# Covering a Greasy Patch Ringed by Charge and Open Backbone

## The problem this site poses

The target is a DUF1287 domain-containing protein, and the site is a chemical patchwork. Leu127, Leu130, Ile153 and Phe162 offer a greasy surface that calls for nonpolar cover. Around them stand charged groups, among them Asp29, Asp131, Asp160 and Arg167, and stretches of exposed backbone whose polar groups want hydrogen-bonding partners. A good binder must satisfy both demands at once.

Target sequence: MTIITTAQGFSEKLSNAGILISHDYVVYDGSYRKIDYPNGDVPPHIGVCTDVIIRAYRKVGIDLQKDMHLDIKANVDKYWKVKRPNTDIDHRRVSNMHVFFKRKGKVLPITTNPNDYKPGDIVCWKLGTLDHVGLVVDRKSSDGKRYLVVHNIGSGQNIDDFLFSARIVGHYTYQ

The starting binder is a 73-residue helical miniprotein.

Starting binder sequence: MYTEEDREKIEFLEKMNEEELFEYFKKEYPKVYSEDFFEYVKKTLKRFFKNGESKRTIARFLVNLMRMAELQQ

Predicted structure:
Amino acid sequence: MTIITTAQGFSEKLSNAGILISHDYVVYDGSYRKIDYPNGDVPPHIGVCTDVIIRAYRKVGIDLQKDMHLDIKANVDKYWKVKRPNTDIDHRRVSNMHVFFKRKGKVLPITTNPNDYKPGDIVCWKLGTLDHVGLVVDRKSSDGKRYLVVHNIGSGQNIDDFLFSARIVGHYTYQ
Amino acid sequence: MYTEEDREKIEFLEKMNEEELFEYFKKEYPKVYSEDFFEYVKKTLKRFFKNGESKRTIARFLVNLMRMAELQQ
Repeated sequence: MTIITTAQGFSEKLSNAGILISHDYVVYDGSYRKIDYPNGDVPPHIGVCTDVIIRAYRKVGIDLQKDMHLDIKANVDKYWKVKRPNTDIDHRRVSNMHVFFKRKGKVLPITTNPNDYKPGDIVCWKLGTLDHVGLVVDRKSSDGKRYLVVHNIGSGQNIDDFLFSARIVGHYTYQ
Repeated sequence: MYTEEDREKIEFLEKMNEEELFEYFKKEYPKVYSEDFFEYVKKTLKRFFKNGESKRTIARFLVNLMRMAELQQ
């Protein structure tokens, strides 16, 4: 008897998780909240862009709050925005996600070729001076040329044709 | 949570048409957001108006972008 337990790869599972949470009602809200640790989350009907990534990973059994906190606590000097570890907020900052994914994930090339961006990839942008993050998901743009993104850029957790709408400054996977 | 200033700005913006909203947003934050992101906002506003999205929801979208810019600066 052959058991096929990995027919759906991790990237596919993460993409599906992103699509699933895009159906949740979430209002953009960046106000500070004290949250539990581990497995803490802000109230389910609010969030910012990083919360999309955190919630997608939670659906696949990974607690980024914990994973990032452990690395931050052990390597504070590598997280230039962190003075003291704080489990309420550290994992919710894009700058800290950059450092974490570079340290513990896989860094992928930043290109102008849509074929280099695949479901399950994490992409970081600069919207000018501002940081943003989203998850590439297994949905195509209307012209079929690129995958769509699940993100929250002020209008909730939406599947959006955003991949090349701002300068890409990070491209990662993490498992 | 929206502040009283945020709520007043939402009320102000929901009276504007599509072109007024984009020009107000671009004028208020010309250095914070990139040109390609301004094009994204322009396309998003066009889609909202074409689809009959409520004026309040459209105003909240722009206020959220303004709040993002203020919090990260």

Its Val32, Tyr33 and Ser34 run beside target residues 127 to 130. Phe37 and Tyr40, on helix 3, cover Ile153 and Phe162, while helix 4 contributes Asn64, Leu65, Met68 and Gln72. No binding has been measured here: the structures and the outcomes alike are computed.

Each variant below is compared with the current lead, the best design up to that point.

## F37V with A69P

Shown here is the starting binder carrying F37V and A69P, which is predicted to underperform it by a wide margin. The lead stays unchanged. On helix 3, Phe37 covers target Leu127, Ile153 and Phe162; Val37 keeps only Leu127. On helix 4, Ala69 merely grazes Leu130, and Pro69 gains a backbone hydrogen bond to Tyr28. Binder Ser34 loses its backbone pairing with Leu127. Proline fits poorly inside a helix, which may contribute, but the pair cannot be separated here.

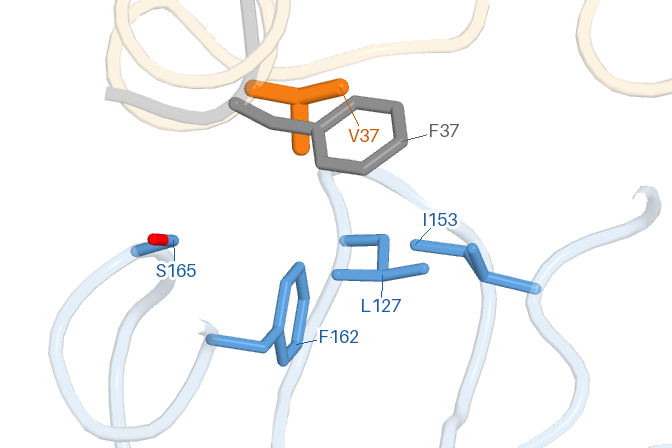
Close-up of F37V, with the old side chain gray, the new one orange, and target Leu127, Ile153, Phe162 and Ser165 blue. Dashes in these pictures mark polar contacts in a single prediction; the text counts only contacts that most of the models share.

## K31E with F48W

With the current lead as the baseline, K31E and F48W together are predicted to raise affinity for the target. Both mutations are carried forward. Residue 31, on helix 2, touches target Thr129 only slightly, whether Lys or Glu. On helix 3, Phe48 has no lasting contact, whereas Trp48 rests against Ser155. The larger aromatic surface probably helps it reach that residue, though the share owed to each mutation is unknown.

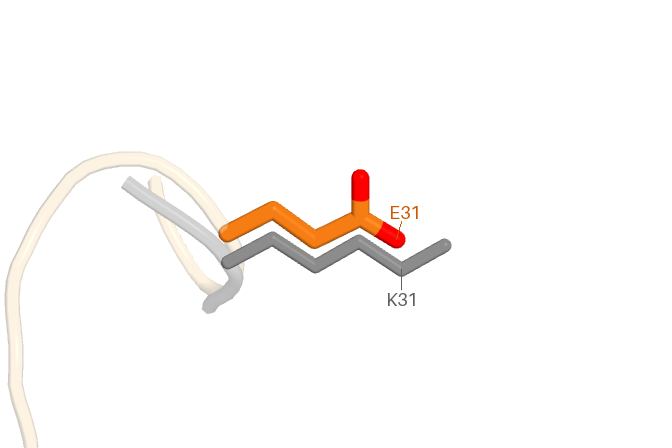
Close-up of K31E, where no target residue is near enough to be drawn.

## V32F with F61L

The combination of V32F and F61L is predicted to be strongly unfavorable for binding, so the current lead stands. Val32, at the end of helix 2, lies on target Leu130 and forms backbone hydrogen bonds with Thr129. Phe32 keeps the greasy contact but loses those bonds. Leu61, on helix 4, still touches Ser155 as Phe61 did. Nearby, Tyr33 and Ser34 lose their hold on Leu127. The bulkier Phe32 may crowd this closely paired edge.

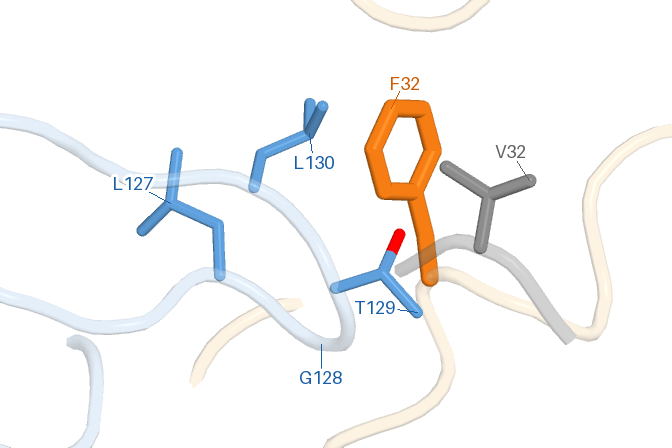
Close-up of V32F beside target Leu127, Gly128, Thr129 and Leu130.

## Y40E with R67N

Basically, Y40E plus R67N is predicted to push binding sharply downward, and neither mutation is kept. In the current lead, Tyr40 on helix 3 covers target Ile153, Asp160, Phe162 and Ser165 and hydrogen-bonds to Asp160. Arg67 on helix 4 forms a salt bridge with Asp29. The variant settles in a different pose, where Glu40 bonds to the backbone of Arg167 and Asn67 to Ser155. Glu lacks an aromatic ring to cover the greasy surface, and Asn lacks the positive charge that pairs with Asp29.

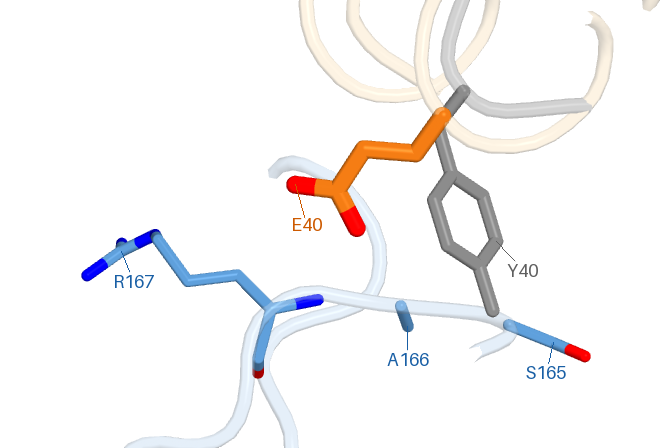
Close-up of Y40E, with the old binder laid onto the new pose, near target Ser165, Ala166 and Arg167.

## F37L with Y40N

Shown here is the binder carrying F37L and Y40N, which is predicted to fall far short of the current lead. The lead is retained. These neighbors on helix 3 jointly cover target Ile153 and Phe162, and Tyr40 also bonds to Asp160. The model cannot place the variant reliably, so its new contacts should not be interpreted. Replacing two aromatic side chains with smaller ones probably leaves the greasy surface poorly covered.

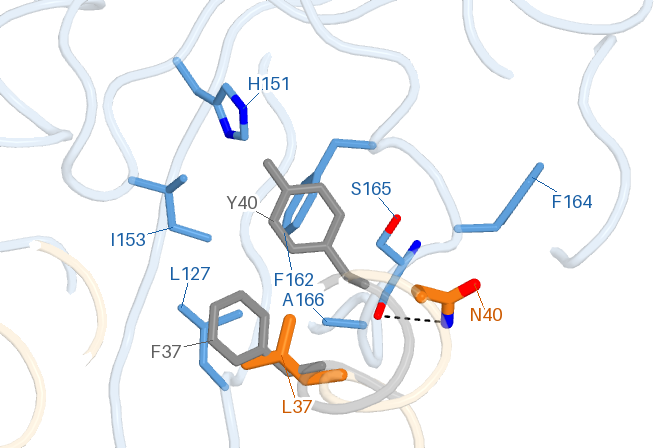
Close-up of Y40N and F37L with target Leu127, His151, Ile153, Phe162, Phe164, Ser165 and Ala166.

## S34L with A69V

Measured against the current lead, S34L with A69V is predicted to lower affinity for the target greatly, and the lead does not change. Ser34, in the loop before helix 3, pairs backbone to backbone with target Leu127. Leu34 loses that pairing and only skims Lys126, Gly128 and Arg167. Val69, on helix 4, gains a firmer contact with Leu130. That gain evidently does not compensate; a bulky, greasy side chain may suit this polar strand edge poorly.

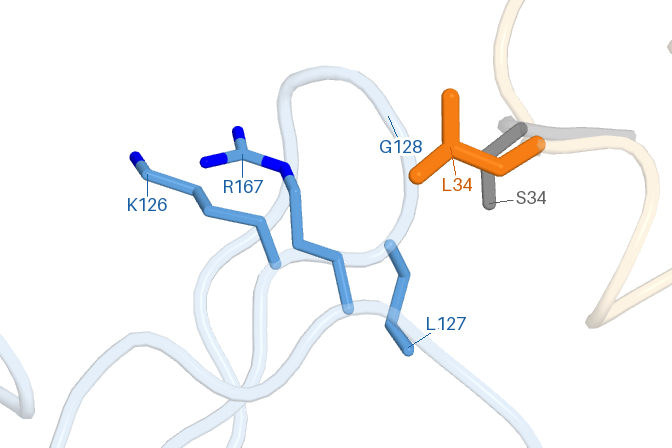
Close-up of S34L near target Lys126, Leu127, Gly128 and Arg167.

## E31Y with Y33M

Together, E31Y and Y33M are predicted to be unfavorable for binding, and the current lead remains. Tyr33, in the loop after helix 2, lies across target Leu127 and Leu130. Met33 only brushes Leu127 and Gly128. Tyr31 finds no lasting contact, and neighboring Val32 loses its contact with Leu130 and one backbone hydrogen bond to Thr129. Losing the broad aromatic ring at position 33 is a plausible cause.

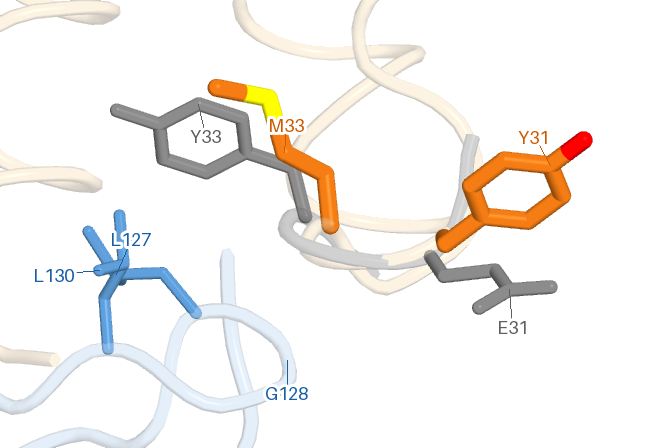
Close-up of Y33M and E31Y with target Leu127, Gly128 and Leu130.

## E31D with Y33D and S34I

Basically, the triple change E31D, Y33D and S34I is predicted to push binding downward, and none of it is kept. Asp31 gains a hydrogen bond to the backbone of target Thr129, but Asp33 loses the greasy contacts of Tyr33, and Ile34 loses Ser34's backbone pairing with Leu127. The pose shifts, and Val32 gives up its contacts with Thr129 and Leu130. New bonds from binder Tyr29 and Phe37 do not make up the difference. A charged Asp is a poor substitute for Tyr over two leucines.

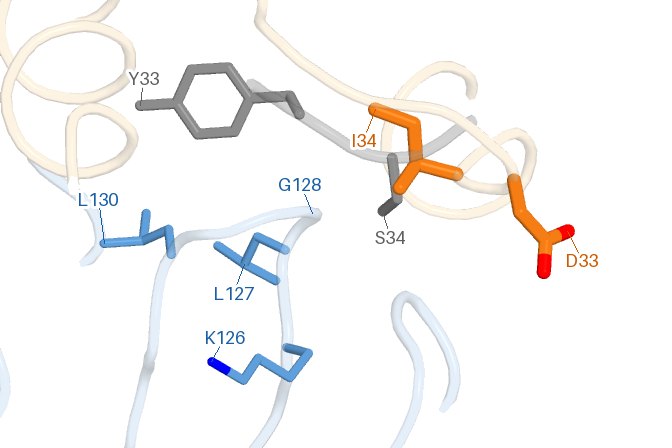
Close-up of S34I and Y33D near target Lys126, Leu127, Gly128 and Leu130.

## T57K with R60E

Shown here is the binder carrying T57K and R60E, which is predicted to outperform the current lead. Both mutations are carried forward. They sit on helix 4, at the margin of the interface. Residue 57 touches nothing on the target before or after, and Glu60 makes only faint contact with Gly154, where Arg60 made none. Arg67 gains a hydrogen bond to the backbone of target Tyr28. These small changes do not fully explain the improvement.

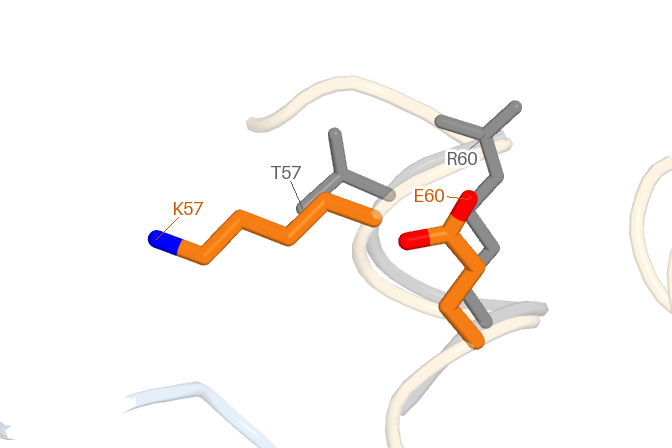
Close-up of R60E and T57K, where no target residue is near enough to be drawn.

## E31Q with Y40M and L65D

With the current lead as the baseline, E31Q, Y40M and L65D together are predicted to lower affinity for the target severely. The lead is kept. Tyr40 spans Ile153, Asp160, Phe162 and Ser165, and Leu65 on helix 4 also covers Ile153. The variant has no reliable modelled pose, so its contacts cannot be read. Met40 is greasy but lacks Tyr's ring and hydroxyl, while Asp65 would put a charge against Ile153; either could hurt.

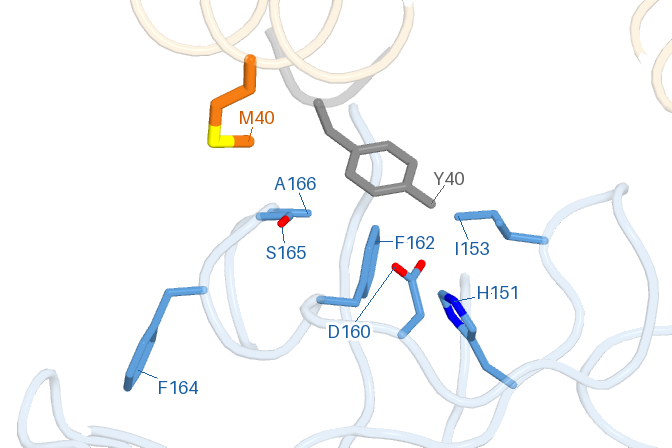
Close-up of Y40M, laid onto the earlier design's pose, with target His151, Ile153, Asp160, Phe162, Phe164, Ser165 and Ala166.

## D36L with F37V

The pairing of D36L and F37V is predicted to be neutral for binding. The current lead stays as it was, and neither mutation is adopted. At the start of helix 3, Leu36 keeps Asp36's contacts with target Ser165 and Ala166. Val37 retains Leu127 but gives up Ile153 and Phe162, and Val32 loses a backbone hydrogen bond to Thr129. Tyr40 still covers Ile153 and Phe162, which may soften the loss.

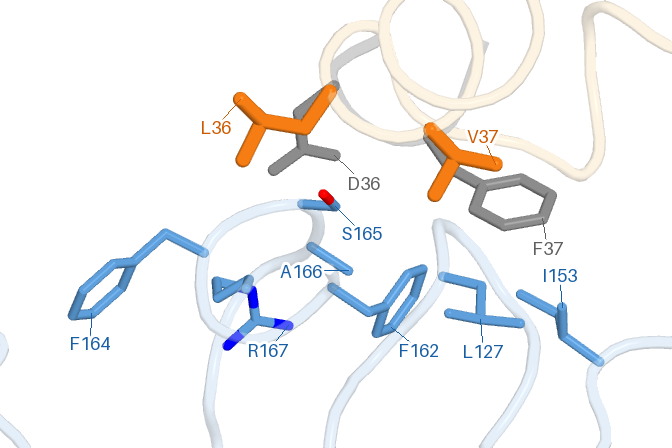
Close-up of D36L and F37V with target Leu127, Ile153, Phe162, Phe164, Ser165, Ala166 and Arg167.

## M1Y with F37Y

Basically, M1Y and F37Y are predicted to push binding strongly downward, and the current lead holds. Tyr1, at the chain's start, still lies on target Val27 and Ile46, and Tyr37 still covers Leu127, Ile153 and Phe162. The losses fall on neighbors: Asp36 leaves Ser165 and Tyr40 leaves Ile153. The added hydroxyl at position 37 may be unwelcome among greasy residues, but the contacts do not settle the matter.

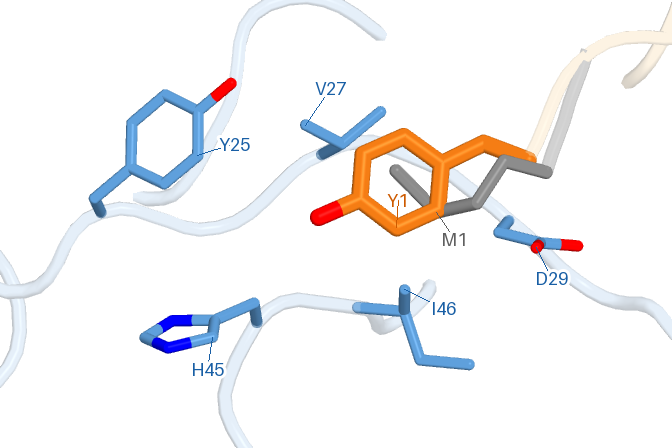
Close-up of M1Y near target Tyr25, Val27, Asp29, His45 and Ile46.

## F61L with L65I and Q72I

Shown here is the binder carrying F61L, L65I and Q72I, which is predicted to trail the current lead by a wide margin. No mutation is kept. All three lie on helix 4. Leu61 loses target Gly154 but keeps Ser155, and Ile65 only grazes Ile153. Gln72 had covered Leu130 and Asp131 and bonded to the latter's backbone; Ile72 cannot form that side-chain bond. Binder Gln73 takes over those contacts, so the loss at 72 alone is not a full explanation.

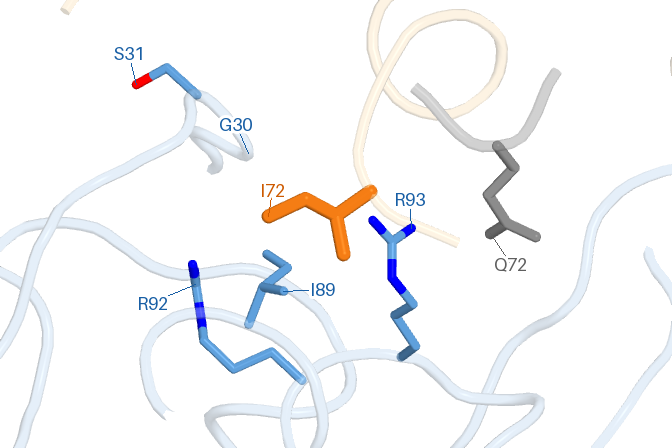
Close-up of Q72I, with the old binder laid onto the new pose, near target Gly30, Ser31, Ile89, Arg92 and Arg93.

## D6H with P30A and F37V

Relative to the current lead, D6H, P30A and F37V together are predicted to raise affinity for the target. All three are carried forward. Positions 6 and 30, on helices 1 and 2, have no lasting target contact before or after. Val37 keeps Leu127 while losing Ile153 and Phe162. Ser34 exchanges its backbone pairing with Leu127 for a side-chain hydrogen bond to the backbone of Gly128, and Trp48 leaves Ser155. The contacts lost and gained do not account for the improvement.

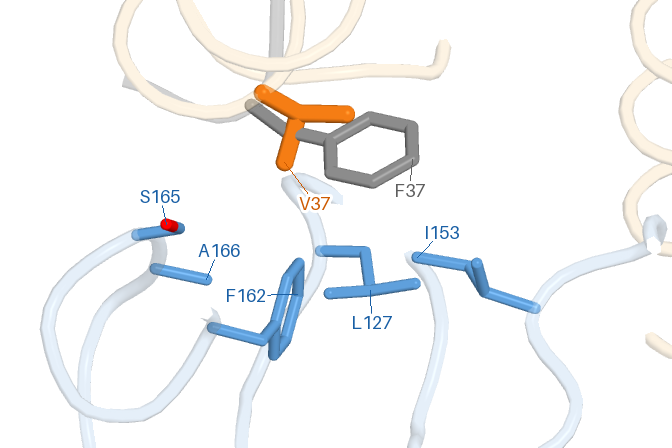
Close-up of F37V with target Leu127, Ile153, Phe162, Ser165 and Ala166.

## M1Y with M68Y

The double change M1Y and M68Y is predicted to be unfavorable for binding, and the current lead is retained. Tyr1 keeps Val27 but loses Ile46. On helix 4, Tyr68 reaches more of the target than Met68 did, adding Leu127, His132 and Gly154 and hydrogen bonds to His132 and the backbone of Asp131. Yet Tyr40 loses Ile153, and Asn64 loses Tyr28 and its bond to Gly154. The bulkier Tyr68 may displace these neighbors, a reminder that more contacts need not mean better predicted binding.

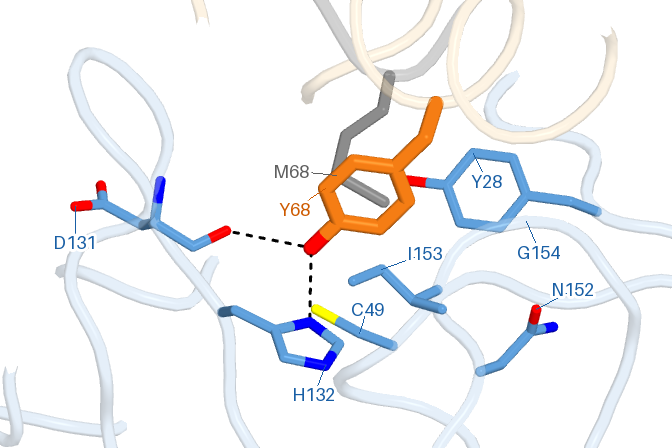
Close-up of M68Y with target Tyr28, Cys49, Asp131, His132, Asn152, Ile153 and Gly154.

## The final design

The best design overall is the lead carrying K31E, F48W, T57K, R60E, D6H, P30A and F37V. It is predicted to bind far better than the starting binder, with a confidently modelled interface.

Final binder sequence: MYTEEHREKIEFLEKMNEEELFEYFKKEYAEVYSEDVFEYVKKTLKRWFKNGESKRKIAEFLVNLMRMAELQQ

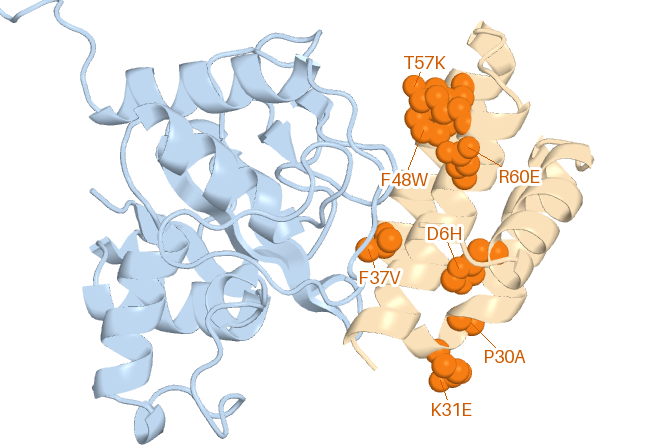
The whole final complex, with the target pale blue, the binder pale orange, and the side chains that differ from the start shown as orange spheres.

## What this target wants from a binder

The predictions favor an aromatic residue with a hydroxyl at position 40: Tyr covers Ile153 and Phe162 and bonds to Asp160, and Glu, Asn and Met all appear in losing variants. Position 37 needs a greasy side chain but not a large one. Val appears in a losing, a neutral and a winning combination, while Leu and Tyr appear only in losing ones.

Along residues 127 to 130, the predictions favor compact Val at 32, broad Tyr at 33 and small, polar Ser at 34. Bulky, greasy replacements at 34 are best avoided, as is a charge at 33. On helix 4, they favor Leu at 65, Met at 68, Gln at 72 and a positive Arg at 67 facing Asp29. Ala69 is best left alone, since both Pro and Val there belong to losing pairs.

Nearly all these lessons come from mutations made together, so they are leanings rather than proofs. The improvements all include changes at positions with little or no target contact, such as 6, 30, 31, 57 and 60. The predictions therefore favor preserving the central contacts and exploring the margins, while accepting that the contacts alone do not explain every gain.